Biochemist: What is the target, and where does the binder sit?

Structural biologist: It is a bacterial HopJ type III effector protein, possibly just one domain. The site is mostly helical, with some loop and strand residues, and an 82-residue minibinder lies against it using two helices and their connecting loop.

Biochemist: The target sequence is: MQALKDGKADFEDTMAVISENYSFTPCSFRNGSGDLMVSNAVGQNEGSLKIFSFAHLNRLDKELTLQCFGRFYQDVLDTPDAKNHKNIRSFMISGWDGIKFSSRALQLK

The starting binder is: ESQLALVESAINLLRYYLQLRKKGYSKKIRKLFKKAYKSVAKRFRAAVKAAGGKMSKEVKAEKKELDELEAEAAAEEAAEAQ

Predicted structure:
Amino acid sequence: MQALKDGKADFEDTMAVISENYSFTPCSFRNGSGDLMVSNAVGQNEGSLKIFSFAHLNRLDKELTLQCFGRFYQDVLDTPDAKNHKNIRSFMISGWDGIKFSSRALQLK
Amino acid sequence: ESQLALVESAINLLRYYLQLRKKGYSKKIRKLFKKAYKSVAKRFRAAVKAAGGKMSKEVKAEKKELDELEAEAAAEEAAEAQ
Repeated sequence: MQALKDGKADFEDTMAVISENYSFTPCSFRNGSGDLMVSNAVGQNEGSLKIFSFAHLNRLDKELTLQCFGRFYQDVLDTPDAKNHKNIRSFMISGWDGIKFSSRALQLK
Repeated sequence: ESQLALVESAINLLRYYLQLRKKGYSKKIRKLFKKAYKSVAKRFRAAVKAAGGKMSKEVKAEKKELDELEAEAAAEEAAEAQ
């Protein structure tokens, strides 16, 4: 992975740690509540599913979980009125209280 | 917060940090995992203190493993600073 060798990747570094240490089984998950709730069907938003699952298993708090998104979290901070990255935006508001997994997506190898 | 869950998470996060160092990953991602480890380890120590220092046999075994990993990480950081 060329970007990882250069030491400049951020989101991809998180993905590499996850893929090296866990097997992945897609599942659905919900994020947030009310108007901000994001329903993620099986196969949707797998990057978010992996990060939330990894952070949940490893007891990361809200802010450290958000930092695992790397540049995408910074994009959200820079564009408070945009409508992209809905899972990051919803988690910023509701945190762990709004997360519900349908099953276990990550298993330690 | 369960003592066992916290110490197990601290061990895992410190292992991921060491993996990132060995593979030459960016300082940014290494720092993130070091911060995550420190956060969870702090919560573990607080939970032990709240219990009057008492730990189950299983938690004691995991703490010994954590201590060994912390010594390994400190030694690697000291060697790199040379």

How are swaps judged?

Structural biologist: Structures and the effects of swaps are all computed, not measured. Each variant is compared with the parent, the best design so far.

Biochemist: What does Glu1Gln do to the binder?

Structural biologist: It is predicted to be harmful. Neither residue holds a steady target contact, so the cause is unclear, though binder Gln19 and Leu20 lose their contacts with target Asn21 and Val17.

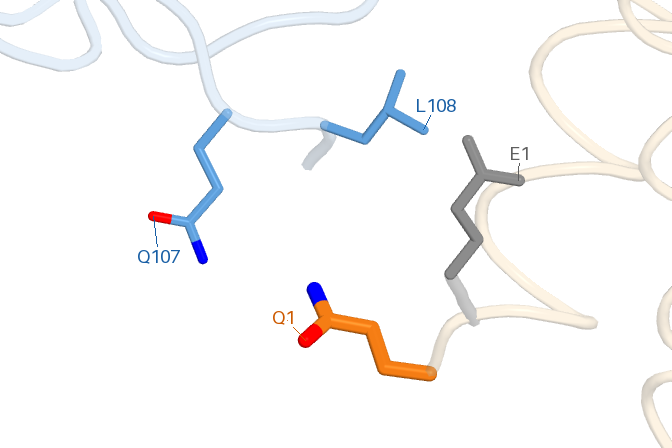
Glu1Gln near target Gln107 and Leu108, with the old side chain gray, the new one orange and target residues blue. Throughout, dashed lines are the polar contacts of just the one model drawn; a bond that most other predictions lack is treated as absent in the text.

Biochemist: And Tyr16His?

Structural biologist: The modelled interface deteriorates sharply. Tyr16, on the first helix, packs against target Val17, Asn21, Tyr22 and Phe54 and hydrogen-bonds to Tyr22. With the smaller, more polar histidine, the binder cannot be placed reliably.

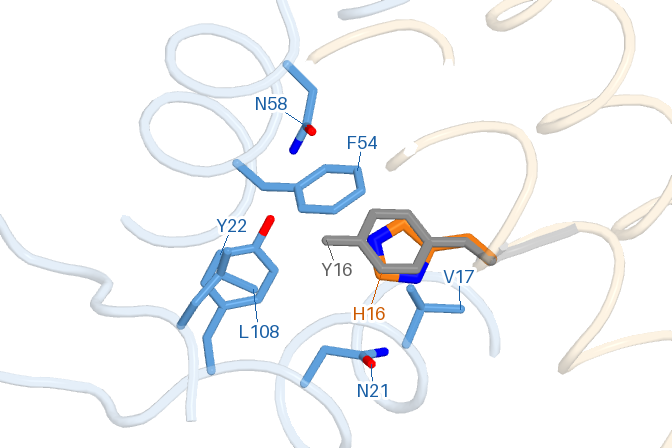
Tyr16His, overlaid on the parent's pose, near target Val17, Tyr22 and Phe54.

Biochemist: What about Tyr16Glu?

Structural biologist: It is a far poorer predicted binder, again with an uncertain placement. Burying a charge against this largely hydrophobic patch is probably costly. Tyrosine stays.

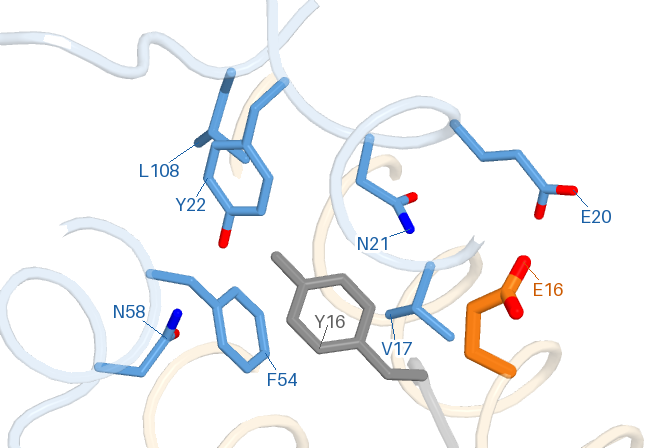
Tyr16Glu near target Val17, Tyr22 and Phe54.

Biochemist: How does Asn12Asp fare?

Structural biologist: It is predicted to be harmless, but no gain. Either side chain only grazes target Asn58 and Leu108 from the first helix, and the parent stands.

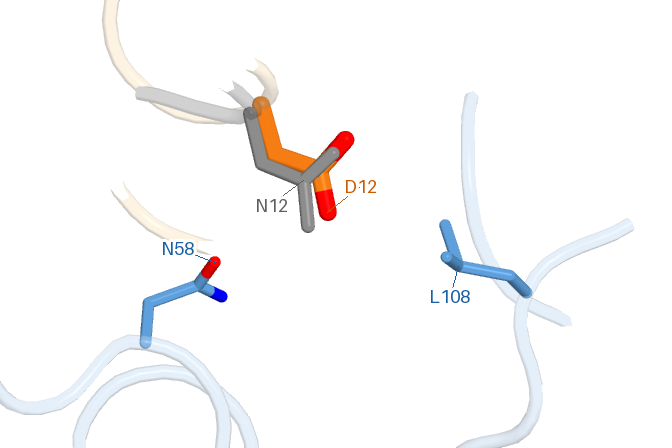
Asn12Asp near target Asn58 and Leu108.

Biochemist: Ser26Ala?

Structural biologist: The modelled interface improves, and this becomes the parent. The loop serine brushes target Asp13, while alanine makes no steady contact, so the contacts don't explain the gain.

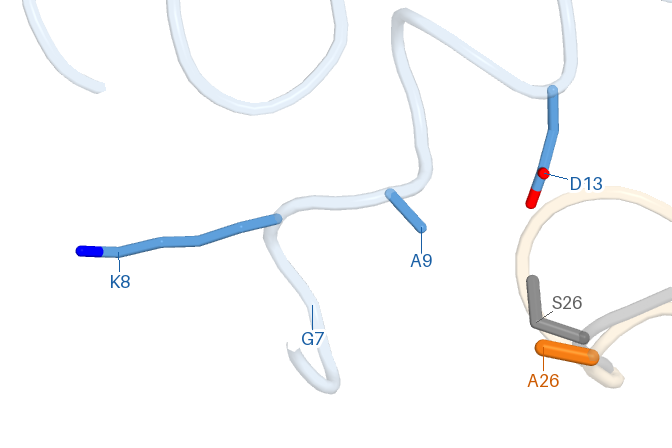
Ser26Ala near target Ala9 and Asp13.

Biochemist: What happens with Ser9Glu?

Structural biologist: It is predicted to impair binding severely. Ser9, on the first helix, nestles against target Asn58 and Arg59 and hydrogen-bonds to the Leu57 backbone. Glutamate leaves no dependable pose, perhaps because a long, charged side chain doesn't fit, even beside an arginine.

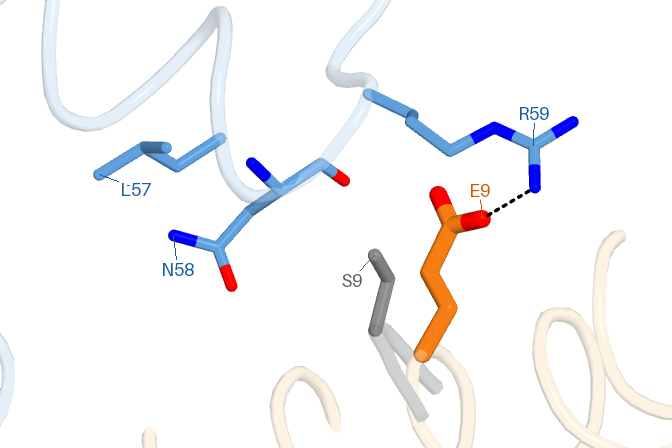
Ser9Glu near target Leu57, Asn58 and Arg59.

Biochemist: And Tyr16Met?

Structural biologist: It is predicted to improve binding greatly, and it is carried forward. Methionine gives up the Val17 contact and the hydrogen bond to Tyr22, but still packs against target Asn21, Tyr22 and Phe54. Binder Asn12 now hydrogen-bonds to target Tyr22 and Asn58. Given histidine and glutamate, I infer that this spot wants a hydrophobic side chain, and a flexible one may let Asn12 settle in.

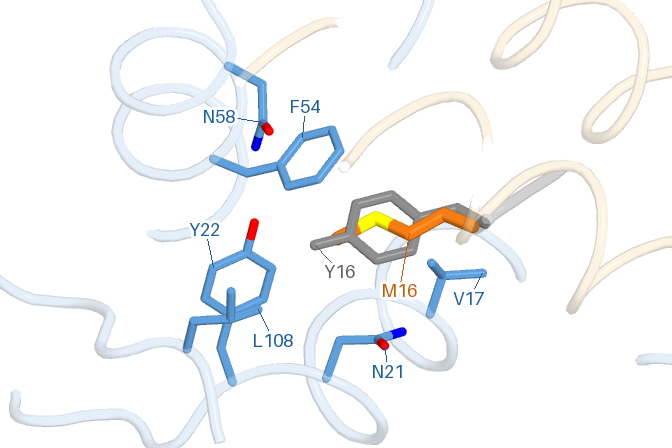
Tyr16Met near target Asn21, Tyr22, Phe54 and Asn58.

Biochemist: What does Ile29Met do?

Structural biologist: It is computed to be unfavorable. Ile29, on the second helix, rests on target Asp13 and Thr14. Methionine trades Thr14 for Asp10, and binder Asn12 loses both hydrogen bonds. The branched isoleucine may seat the binder better.

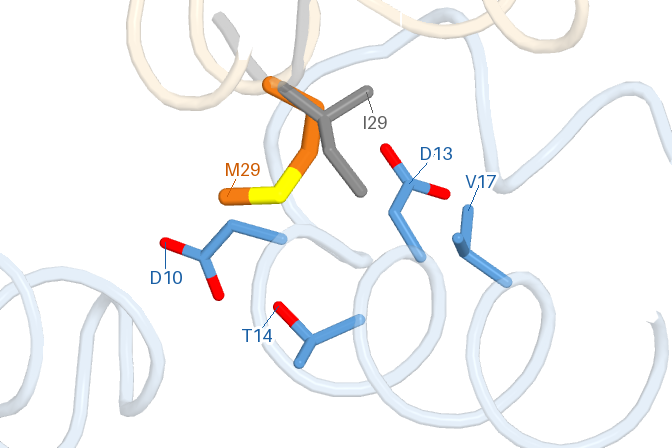
Ile29Met near target Asp10, Asp13 and Thr14.

Biochemist: How about Ile29Lys + Ser39Phe?

Structural biologist: That is a poorer predicted binder. Lys29 forms a salt bridge with target Asp13 but leaves Thr14. Further along that helix, Phe39 covers target Leu60, Asp61 and Leu64, where serine scarcely reaches. Yet binder Asn12 loses its hydrogen bonds, and Leu13 its contact with target Leu60. Neither swap can be blamed alone.

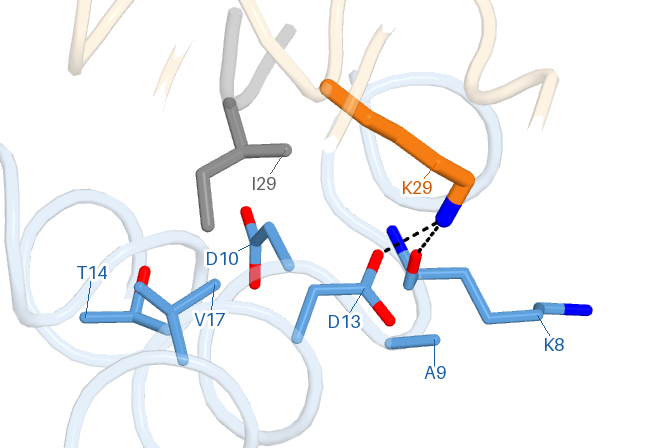
Ile29Lys, from Ile29Lys + Ser39Phe, near target Asp13 and Thr14.

Biochemist: Ala5Met + Phe33Gly?

Structural biologist: The modelled interface is about as good as before, so the parent stays. Met5, on the first helix, packs against target Arg59, which alanine only skims. Gly33, on the second, loses phenylalanine's packing on target Val17 and Phe54. A gain may offset a loss, or both may matter little.

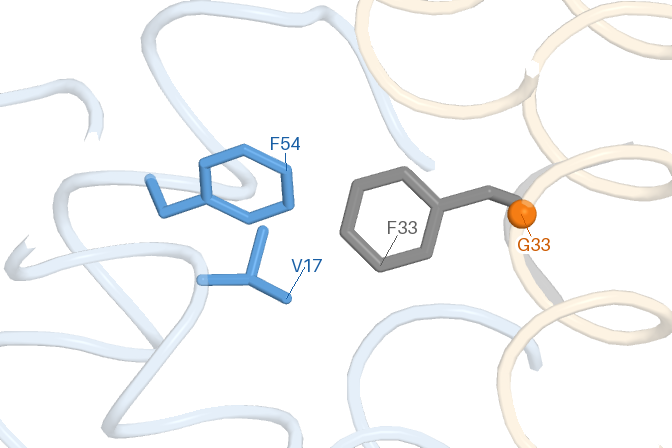
Phe33Gly, from Ala5Met + Phe33Gly, near target Val17 and Phe54.

Biochemist: What comes of Tyr25Arg?

Structural biologist: It is predicted to be harmful. The loop tyrosine lies against target Asp13 and Val17 and hydrogen-bonds to Glu20. Arginine makes a salt bridge with Asp13, which apparently cannot replace the ring's packing and that bond.

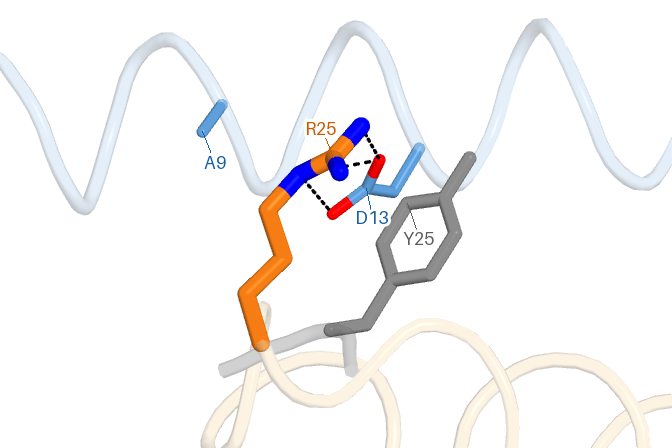
Tyr25Arg near target Ala9 and Asp13, with the parent overlaid on the new pose.

Biochemist: And Lys23Met + Lys35Ala?

Structural biologist: The pair is computed to be neutral and is not kept. Position 23, on the first helix, loses its salt bridge with target Glu20, and position 35, on the second, most of its contact with target Leu64. Neither interaction seems essential.

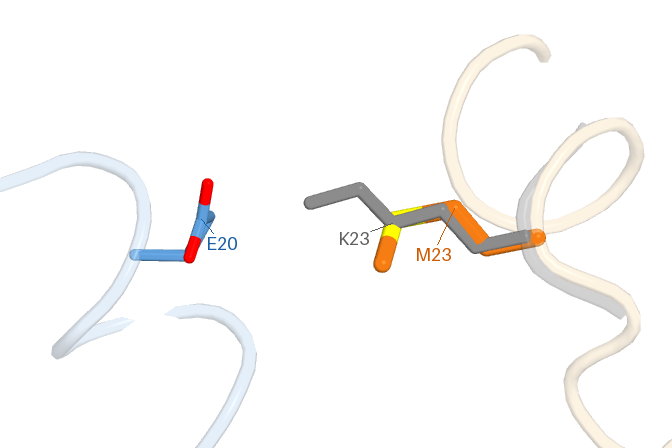
Lys23Met, from Lys23Met + Lys35Ala, near target Glu20.

Biochemist: Gln19Lys + Lys35Arg?

Structural biologist: The modelled interface deteriorates. Lys19, on the first helix, hydrogen-bonds to target Asn21 as glutamine does, and Arg35 still lies against target Leu64. The contacts offer no explanation.

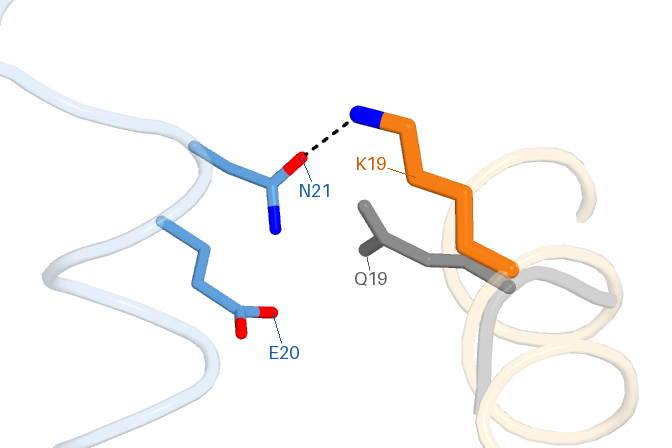
Gln19Lys, from Gln19Lys + Lys35Arg, near target Glu20 and Asn21.

Biochemist: What about Lys23Arg?

Structural biologist: Predicted binding is essentially unchanged. Arginine keeps the salt bridge with target Glu20 and adds some packing there, which fits a tolerant position. Lysine stays.

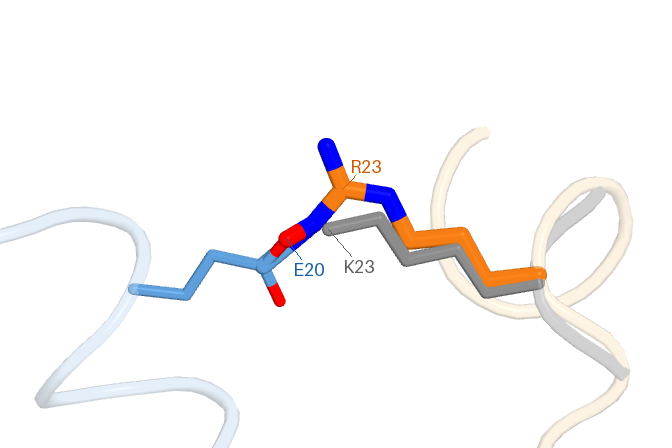
Lys23Arg near target Glu20.

Biochemist: How does Ser9Ala + Tyr37Trp do?

Structural biologist: It is a better predicted binder and becomes the parent. Ala9 sits against target Asn58 and Arg59 as serine does, and binder Leu6 gains contact with Arg59. Position 37, on the second helix, has no steady target contact either way. A small residue seems to suit position 9, but the credit cannot be divided between the swaps.

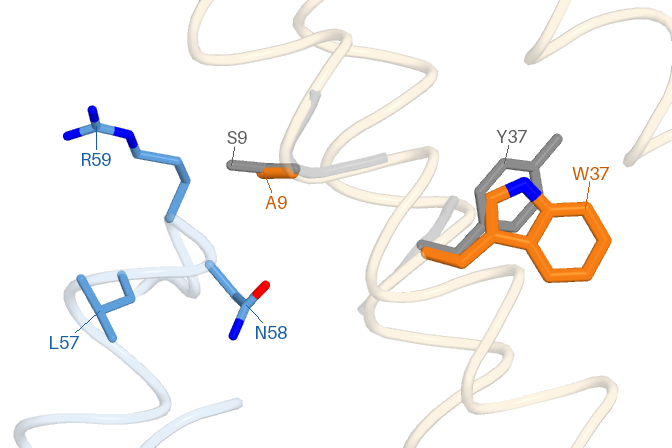
Ser9Ala, from Ser9Ala + Tyr37Trp, near target Leu57, Asn58 and Arg59.

Biochemist: Ala5Gly?

Structural biologist: It is predicted to be harmless, without earning a place. Both residues only skim target Arg59, so there is little contact to lose.

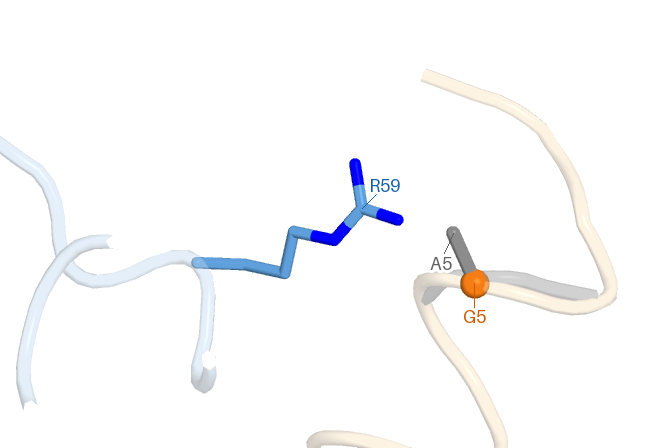
Ala5Gly near target Arg59.

Biochemist: And Leu20Ala + Tyr25Phe?

Structural biologist: Together they are predicted to impair binding. Ala20, on the first helix, loses leucine's contact with target Val17. Phe25 packs against target Asp13 and Val17 but lacks the hydroxyl that bonds to Glu20. Either loss could be responsible.

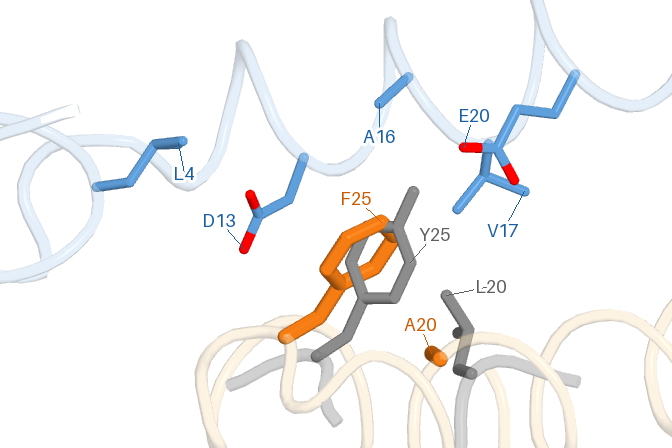
Leu20Ala + Tyr25Phe near target Asp13, Val17 and Glu20.

Biochemist: Which design is best overall?

Structural biologist: The one carrying Ser9Ala + Tyr16Met + Ser26Ala + Tyr37Trp. It is a far better predicted binder than the start, with a confidently modelled interface.

Its sequence is: ESQLALVEAAINLLRMYLQLRKKGYAKKIRKLFKKAWKSVAKRFRAAVKAAGGKMSKEVKAEKKELDELEAEAAAEEAAEAQ

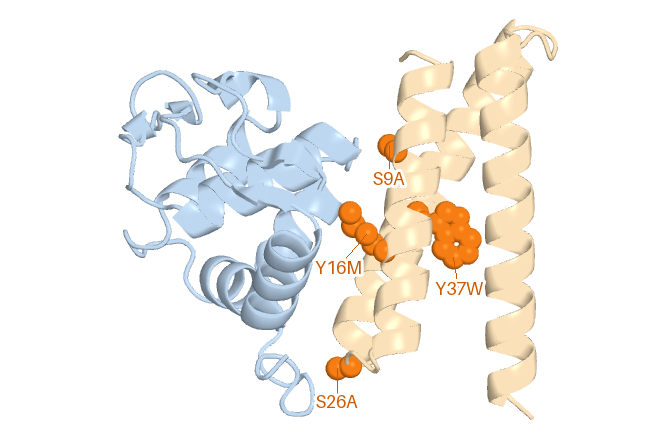
The final complex, with the target pale blue, the binder pale orange and side chains that differ from the start as orange spheres.

Biochemist: So what does this target want from a binder?

Structural biologist: The predictions favor a flexible hydrophobic side chain, methionine, at binder position 16, against target Tyr22 and Phe54, with Asn12 hydrogen-bonding to target Tyr22 and Asn58. They favor a small residue at 9, beside target Asn58 and Arg59, isoleucine at 29, on target Asp13 and Thr14, and tyrosine at 25, reaching target Val17 and Glu20. Alanine is preferred to serine at 26, and leucine at 20 may be worth keeping. Binder Leu13, Leu32, Ala36 and Val40 add packing, though their importance is untested, while positions 5 and 23 look tolerant.

The predictions argue against histidine or glutamate at 16, glutamate at 9, and giving up packing at 25 or 29 for a salt bridge with target Asp13.